Q: The target is D,D-heptose 1,7-bisphosphate phosphatase from Verrucomicrobiota: MNAFRKALFLDRDGTLIRDAHYLKDPEKVEIIKKIGKSLLKVKSIGYLLFLHTNQSGIARGYYDLSDVHACNERMMRDFGWPINFFTEICIAPESPDEIEVYRKPSPKFEFEMISKYGLNESKCWVVGDKWSDSETGLKAGMRGALVRTGKPIDRELEALAKKRKVPIYKDLREFLESEIIVND

The starting design is a 71-residue minibinder: MSLAKKIRLKILMAQLEIAMAVNRYRRRELDEVAERSGGETPELRRAQERAARAHQRVMNIFAQIERVLAQ

Structure prediction before any mutation:
Amino acid sequence: MNAFRKALFLDRDGTLIRDAHYLKDPEKVEIIKKIGKSLLKVKSIGYLLFLHTNQSGIARGYYDLSDVHACNERMMRDFGWPINFFTEICIAPESPDEIEVYRKPSPKFEFEMISKYGLNESKCWVVGDKWSDSETGLKAGMRGALVRTGKPIDRELEALAKKRKVPIYKDLREFLESEIIVND
Amino acid sequence: MSLAKKIRLKILMAQLEIAMAVNRYRRRELDEVAERSGGETPELRRAQERAARAHQRVMNIFAQIERVLAQ
């Protein structure tokens, strides 16, 4: 019985790939190096991996869901990951001006995955470059972590992260090695 | 969107924030009980049931928000 499974919920832009303004073209996908093998190891030790990406360009009409799928497929290919690497993927299409159903910091996706896969929230993380990622995790009863590979983390965000006990790492690899691999 | 719809969503969003806070409390409570129990006990089962109800409350409010948005 897998009643208390562990999971990582990963942001895409600024965490797995370099952040780009309204990325539409899969040829412009730039993976962040040296994290591909670390995530394979994390999966092999029993973590379920989820992708949760805010894609407001859909609501704004700048691109559509097929463009996001193409960029995700290019990312997966460039990392050398199998098609089923992520257990599930959430592409949240809402703009910041809309009710945030799946858009982070709404934790709806995380709550759904807790139920569907029998996750133990206290052993799960949401990792990304923005406070909305950490806030999503905290709202879901999970942990949050910030990475410096996307949007700048200014002095106010550093203070907030410290207050809320959200660690900050240089990149996703450092997070995985510090919090996931070393503790297994 | 109509004024009535906006008001209804605002109330649901406030209820959602409260339900999520209760859920975090019940998860913390469950973790503490599980740590000291070492095995399956009536106390652990009751804490599991409280946590499950708190989680379901959050999911029910999300479903209500979606229904209002679809109107």
């Amino acid at each position: 019985m897998n009643a208390f499974r562990k999971a990582l919920f990963l942001d895409r832009d600024g965490t797995l790939i370099r952040d780009a303004h309204y990325l539409k073209d899969p040829e412009k996908v730039e993976i962040i190096k040296k994290i591909g093998k670390s995530l394979l190891k994390v999966k092999s030790i029993g973590y379920l991996l989820f992708l949760h990406t805010n894609q407001s360009g859909i609501a704004r009409g700048y691109y559509d869901l097929s463009d996001v799928h193409a960029c995700n497929e290019r990312m997966m290919r460039d990392f050398g990951w199998p098609i089923n690497f992520f257990t599930e993927i959430c592409i949240a299409p809402e703009s910041p001006d809309e009710i945030e159903v799946y858009r982070k910091p709404s934790p709806k996706f995380e709550f759904e995955m807790i139920s569907k896969y029998g996750l133990n929230e206290s052993k799960c993380w949401v990792v990304g470059d923005k406070w909305s990622d950490s806030e999503t995790g905290l709202k879901a009863g999970m942990r949050g972590a910030l990475v410096r590979t996307g949007k700048p983390i200014d002095r106010e965000l550093e203070a907030l992260a410290k207050k809320r006990k959200v660690p900050i790492y240089k990149d996703l690899r450092e997070f995985l090695e510090s919090e996931i691999i070393v503790n297994d | 969107m109509s004024l009535a719809k906006k008001i209804r969503l605002k109330i649901l969003m406030a209820q959602l924030e409260i339900a999520m806070a209760v859920n975090r409390y019940r998860r913390r409570e469950l973790d503490e009980v599980a740590e000291r129990s070492g095995g399956e006990t009536p106390e652990l089962r009751r804490a599991q049931e409280r946590a499950a109800r708190a989680h379901q409350r959050v999911m029910n409010i999300f479903a209500q928000i979606e229904r209002v948005l679809a109107q």

A: Every structure and every verdict on binding here is a prediction from modelling, not a measurement.

Q: How would p.Val58Met+p.Leu69Ile change the binder's interaction with the target?

A: It is predicted to weaken it greatly, so the starting sequence remains the working design. In the binder's second helix, position 58 still meets target Phe111, and position 69 target Ile99. Binder Phe62 gains contact with Phe111, but in the first helix Glu17 and Met20 lose target Lys139, and Asn23 loses Phe111. The longer methionine may push that helix away, though the two mutations cannot be separated.

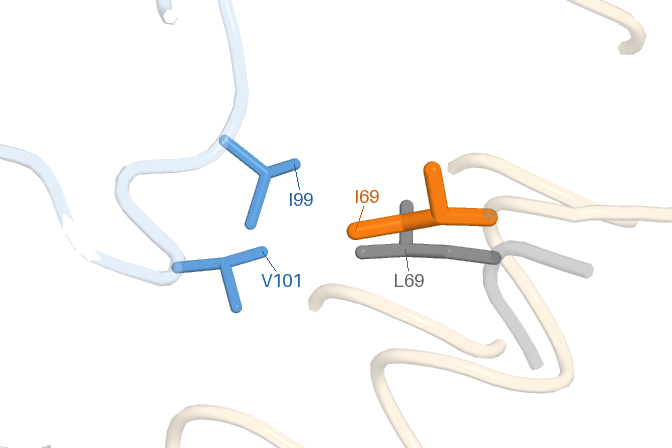
Binder p.Leu69Ile beside target Ile99 and Val101, with the old side chain gray, the new one orange and target residues blue. These views use one predicted model apiece and draw its polar contacts as dashes; the text follows the consensus of the predictions, so the two can differ.

Q: What is the expected effect of p.Met20Ala on binding?

A: It is expected to diminish binding sharply. Met20, in the binder's first helix, lies against target Pro107, Phe111 and Lys139. Alanine is probably too short to cover that patch, and the mutant cannot be placed reliably on the target.

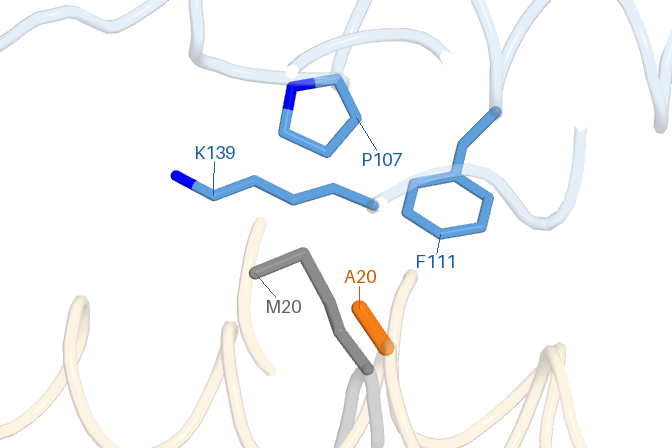
Binder p.Met20Ala with target Pro107, Phe111 and Lys139.

Q: Is the p.Arg45Lys mutant an upgrade or a downgrade?

A: Neither; it is a predicted sideways move and is not kept. This second-helix position stays positively charged, and neither side chain makes lasting contact with the target.

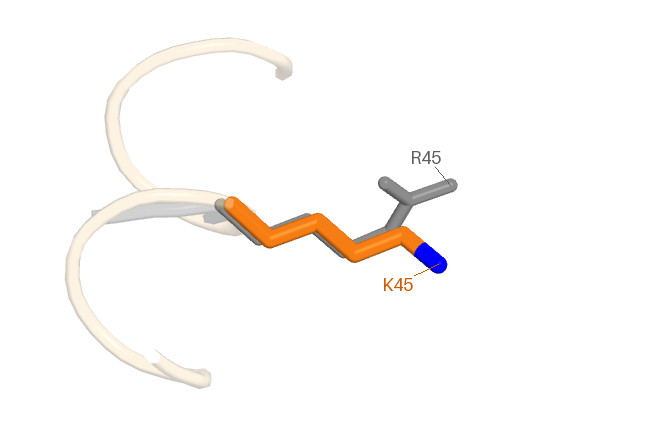
Binder p.Arg45Lys, with no target residue near enough to draw.

Q: Could p.Phe62Gln cost the binder some of its grip?

A: Yes, the modelled grip loosens severely, leaving no dependable bound arrangement. Phe62, in the binder's second helix, rests against target Pro107 and Lys108. Polar glutamine presumably makes a poor partner for the proline ring and the lysine's carbon chain.

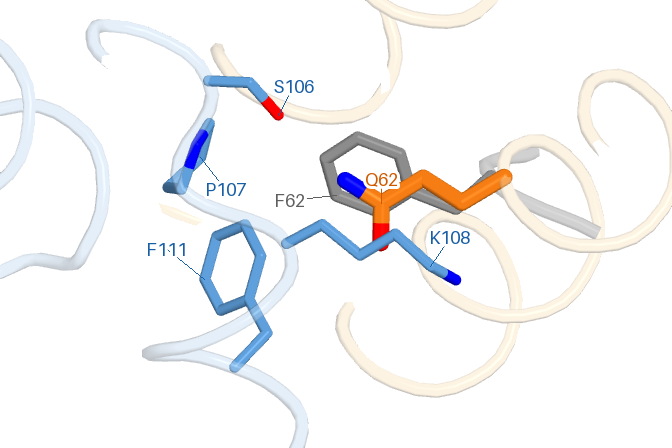
Binder p.Phe62Gln with target Pro107, Lys108 and Phe111.

Q: How would p.Gln48Ile change the interaction?

A: It would weaken it greatly, by prediction. Neither glutamine nor isoleucine at this second-helix position touches the target consistently, so the contacts do not explain the loss.

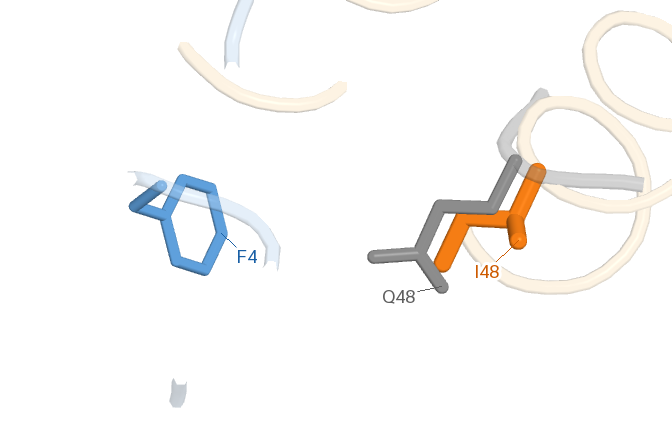
Binder p.Gln48Ile with target Phe4.

Q: What effect should p.Phe62Glu have on binding?

A: It is expected to diminish binding markedly, and the mutant's placement becomes uncertain. Glutamate could in principle pair with target Lys108, but a charge apparently cannot replace the ring's packing against that residue and target Pro107.

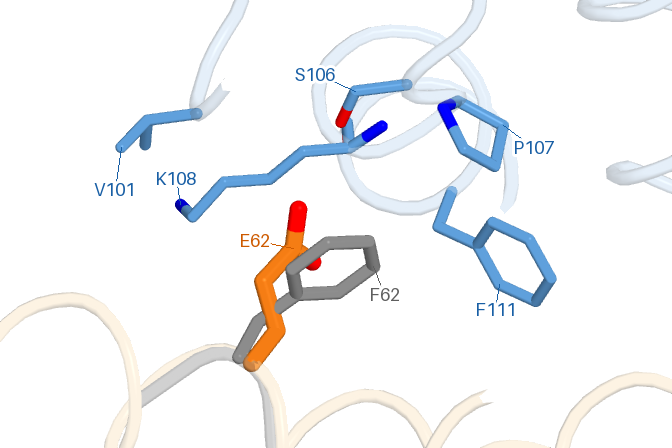
Binder p.Phe62Glu laid onto the earlier design's pose, with target Pro107, Lys108 and Phe111.

Q: For binding, is p.Arg27Phe+p.Phe62Leu an upgrade or a downgrade?

A: A large predicted downgrade, with no trustworthy docking. Arg27, in the binder's first helix, forms a salt bridge with target Glu121 that phenylalanine cannot make. Leucine at binder position 62 stays hydrophobic but offers target Pro107 and Lys108 less surface. Either change could be responsible.

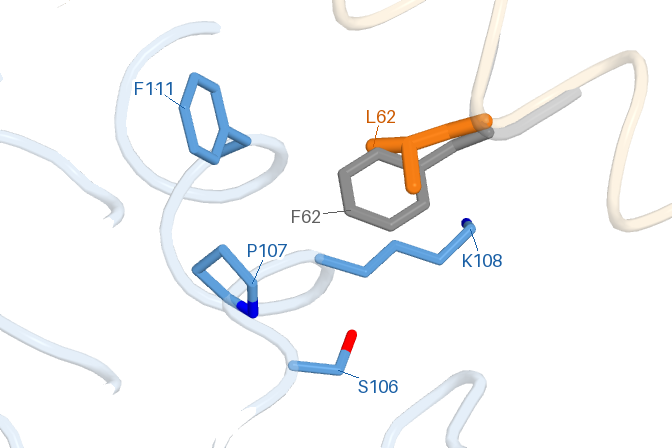
Binder p.Phe62Leu laid onto the earlier design's pose, with target Pro107, Lys108 and Phe111.

Q: Could p.Val58Ala loosen the binder's hold?

A: Yes, the predicted hold is far looser, and no clear binding position emerges. Binder Val58 sits against target Phe111, and trimming away its two methyl groups probably leaves a gap beside that ring.

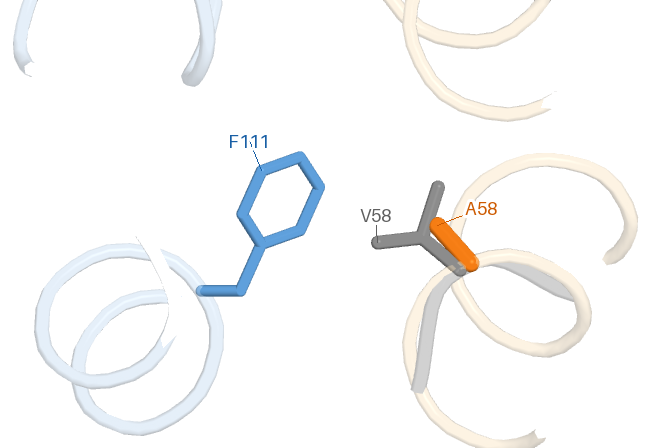
Binder p.Val58Ala laid onto the earlier design's pose, with target Phe111.

Q: What would p.Glu66Leu do to the interaction?

A: It would weaken it substantially in the model, which no longer places the binder with confidence. Glu66, late in the binder's second helix, touches target Val101 and forms a salt bridge with target Lys108. Leucine is uncharged, so losing that bridge is a likely cause.

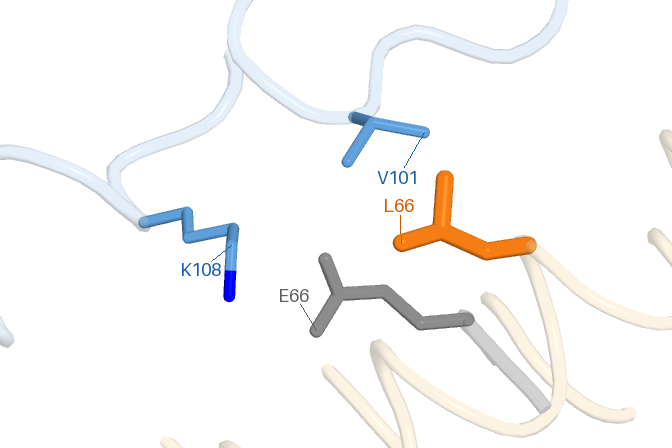
Binder p.Glu66Leu with target Val101 and Lys108.

Q: What is the expected effect of p.His55Phe?

A: It is expected to enhance binding, and this mutant becomes the working design. His55, in the binder's second helix, lies against target Phe111 and Ile114 and hydrogen-bonds to Ser115 and the Phe111 backbone. Phenylalanine gives up those bonds but packs against all three residues. Target Phe111 also gains binder Phe62 as a neighbour while losing binder Asn23. Better nonpolar packing may outweigh the lost bonds.

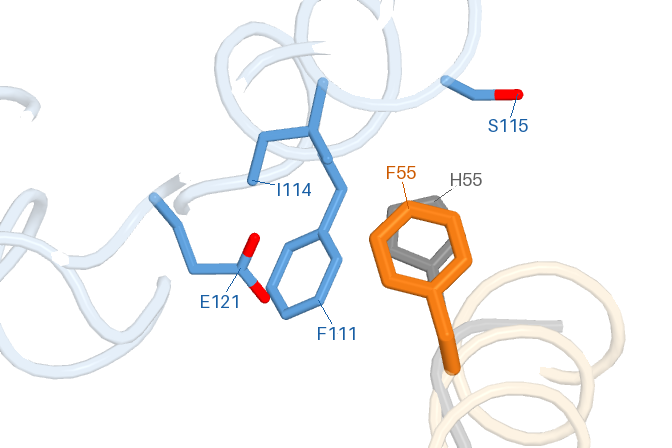
Binder p.His55Phe with target Phe111, Ile114, Ser115 and Glu121.

Q: Is p.Phe55Thr+p.Leu69Ala a step up or down from there?

A: A long step down in predicted binding, with no settled fit. Both binder side chains shrink, probably withdrawing from target Phe111, Ile114 and Ser115 at position 55 and from target Ile99 at position 69. Their separate costs are unknown.

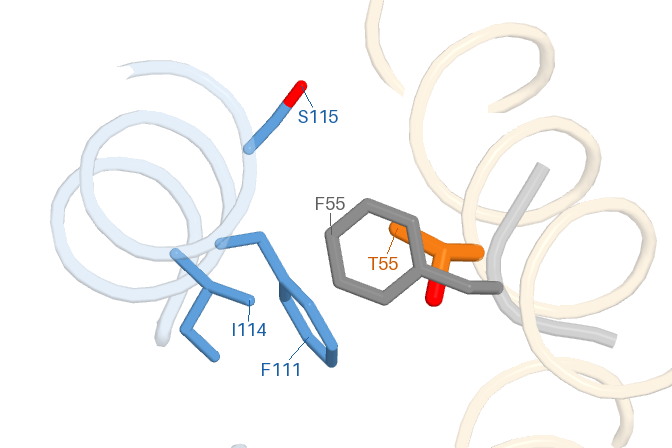
Binder p.Phe55Thr with target Phe111, Ile114 and Ser115.

Q: Could p.Met59Lys+p.Phe62Tyr cost the binder some grip?

A: Yes, the computed grip loosens drastically, and the bound arrangement is unreliable. In the working design's second helix, Met59 covers target Phe111 and Glu112, while Phe62 meets target Pro107, Lys108 and Phe111. Burying either a new charge or a hydroxyl group there could be costly.

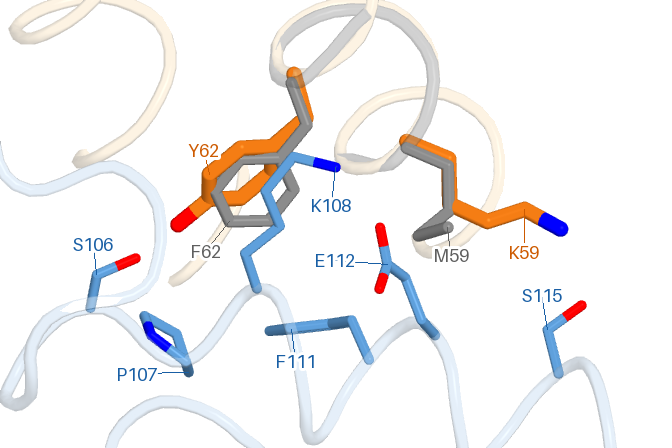
Binder p.Met59Lys+p.Phe62Tyr laid onto the earlier design's pose, with target Pro107, Lys108, Phe111 and Glu112.

Q: How would p.Val58Thr+p.Leu69Pro change the interaction?

A: It is predicted to weaken it. Binder Thr58 still touches target Phe111, though it is more polar than valine. Binder Pro69 loses the leucine's contact with target Ile99, and binder Glu66 stops packing against target Lys108. Proline may fray the helix end, but the threonine could also contribute.

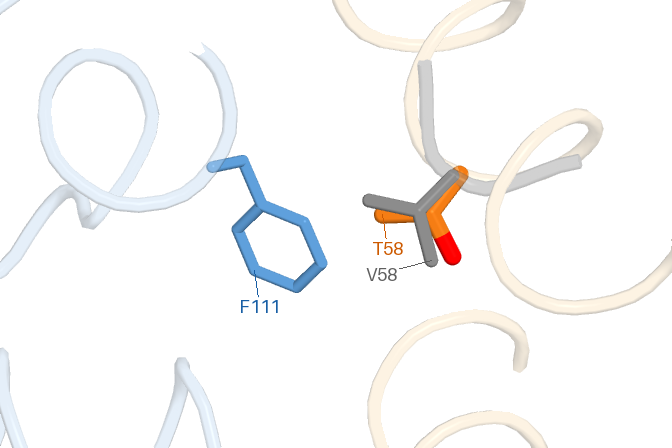
Binder p.Val58Thr with target Phe111.

Q: What effect is expected from p.Met13Gln?

A: Enhanced binding is expected, and the mutation joins Phe55 in the working design. Met13, in the binder's first helix, has no consistent target contact, and glutamine only grazes target Ile99. A polar residue may suit this peripheral spot, but so faint a contact hardly explains the gain.

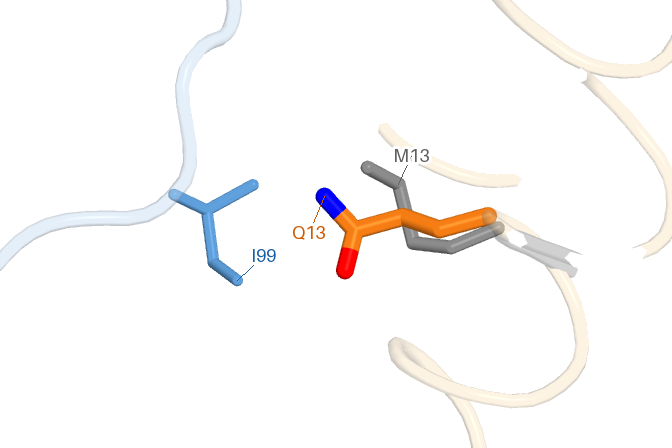
Binder p.Met13Gln with target Ile99.

Q: Is p.Ala34Leu+p.Phe55Trp an upgrade or a downgrade?

A: A steep predicted downgrade, without a credible bound position. Tryptophan may be too bulky for the place binder Phe55 occupies against target Phe111, Ile114 and Ser115. Ala34, in the binder's first helix, makes no lasting target contact, but an effect of leucine there cannot be excluded.

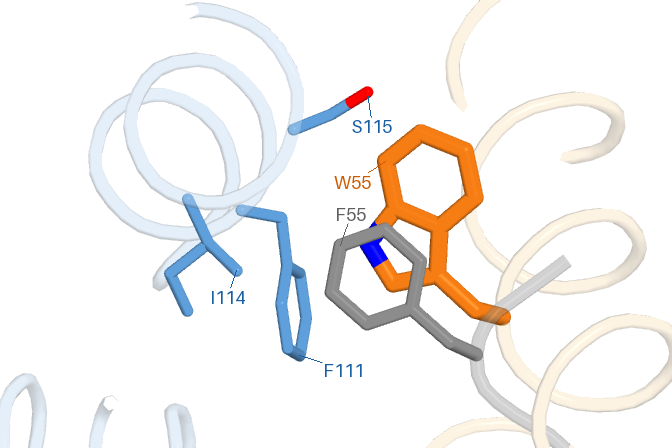
Binder p.Phe55Trp with target Phe111, Ile114 and Ser115.

Q: Could p.Met20Phe+p.Arg27Lys loosen the grip?

A: No, the predicted grip stays about as before, and the working design is unchanged. Binder Phe20 covers target Pro107, Phe111 and Lys139 as methionine does, and binder Lys27 keeps the salt bridge to target Glu121. Binder Asn23 also regains target Phe111. Both replacements seem to preserve the chemistry that matters.

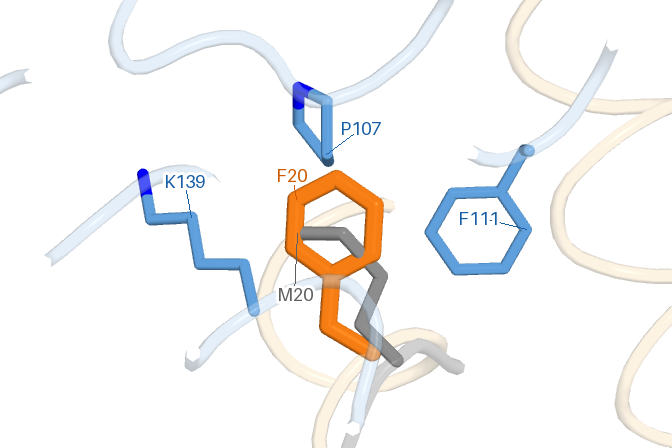
Binder p.Met20Phe with target Pro107, Phe111 and Lys139.

Q: How would p.Ala51Lys+p.Phe55His change the interaction?

A: It is predicted to strengthen it, and both mutations enter the working design. Ala51, in the binder's second helix, has no regular target partner, whereas lysine forms a salt bridge with target Glu121. Binder His55 recovers its hydrogen bonds to target Ser115 and the Phe111 backbone while keeping the packing, and binder Arg27 gains a hydrogen bond to target Asn120 and packing against Asn120 and Ser122. Since histidine fares worse than phenylalanine in the earlier comparison, the new bridge may help, but Lys51 is not examined alone.

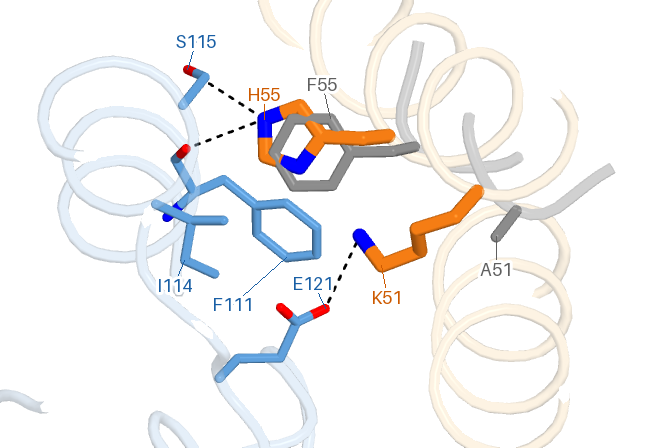
Binder p.Ala51Lys+p.Phe55His with target Phe111, Ile114, Ser115 and Glu121.

Q: What is the expected effect of p.Glu40Ser+p.Glu66Asp?

A: Essentially no effect is expected, so neither is kept. Serine in the binder's loop gives up only a faint brush with target Met1. Binder Asp66 loses the packing against target Val101 and Lys108 but retains the salt bridge to Lys108. Alongside the leucine result, this suggests that charge matters more than length there.

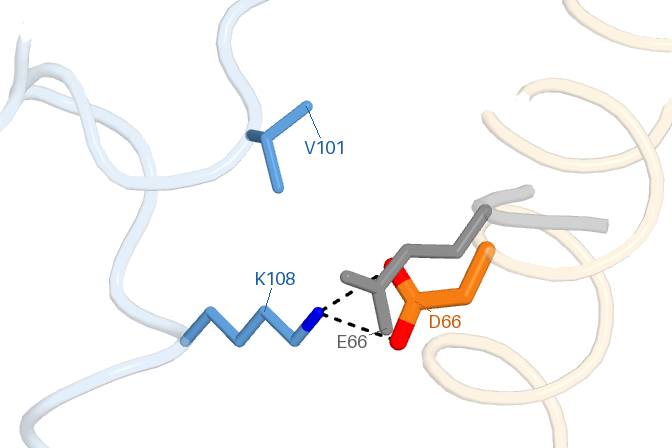
Binder p.Glu66Asp with target Val101 and Lys108.

Q: Which design comes out best overall?

A: The one carrying p.Met13Gln+p.Ala51Lys, with histidine back at position 55. It is predicted to bind far better than the start, with a confidently modelled interface. Its sequence is: MSLAKKIRLKILQAQLEIAMAVNRYRRRELDEVAERSGGETPELRRAQERKARAHQRVMNIFAQIERVLAQ

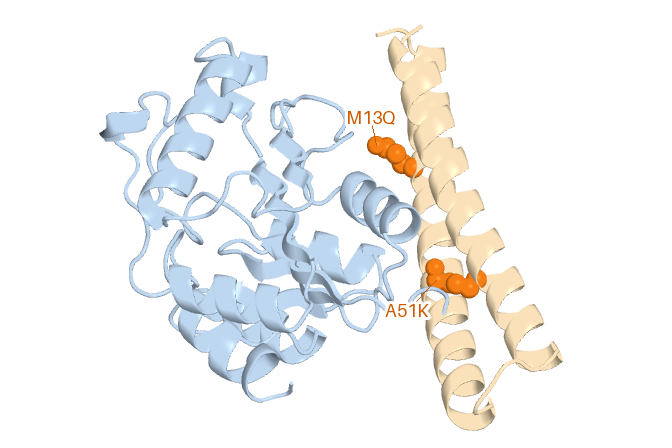
The whole final complex, with the target pale blue, the binder pale orange and the side chains from p.Met13Gln+p.Ala51Lys as orange spheres.

Q: What does this target want from a binder?

A: The predictions favor a hydrophobic cover over target Phe111 and Pro107. On the binder, that means a large nonpolar residue at 20, either methionine or phenylalanine, together with Val58, Met59 and Phe62. Position 55 suits a single ring, phenylalanine or histidine, the latter accompanying Lys51 in the best design. Binder Leu69 extends the packing to target Ile99.

Around that core, they favor complementary charges: binder Lys51 and a positive residue at 27 for target Glu121, an acidic residue at 66 for target Lys108, and binder Glu17 facing target Lys139. Glutamine is preferred to methionine at binder position 13.

They disfavor alanine at binder position 20 or 58, glutamine or glutamate at 62, leucine at 66 and, for unclear reasons, isoleucine at 48. Threonine or tryptophan at 55, methionine or threonine at 58, lysine at 59, leucine or tyrosine at 62, phenylalanine at 27 and replacements of Leu69 also look risky, though that evidence comes only from paired mutations.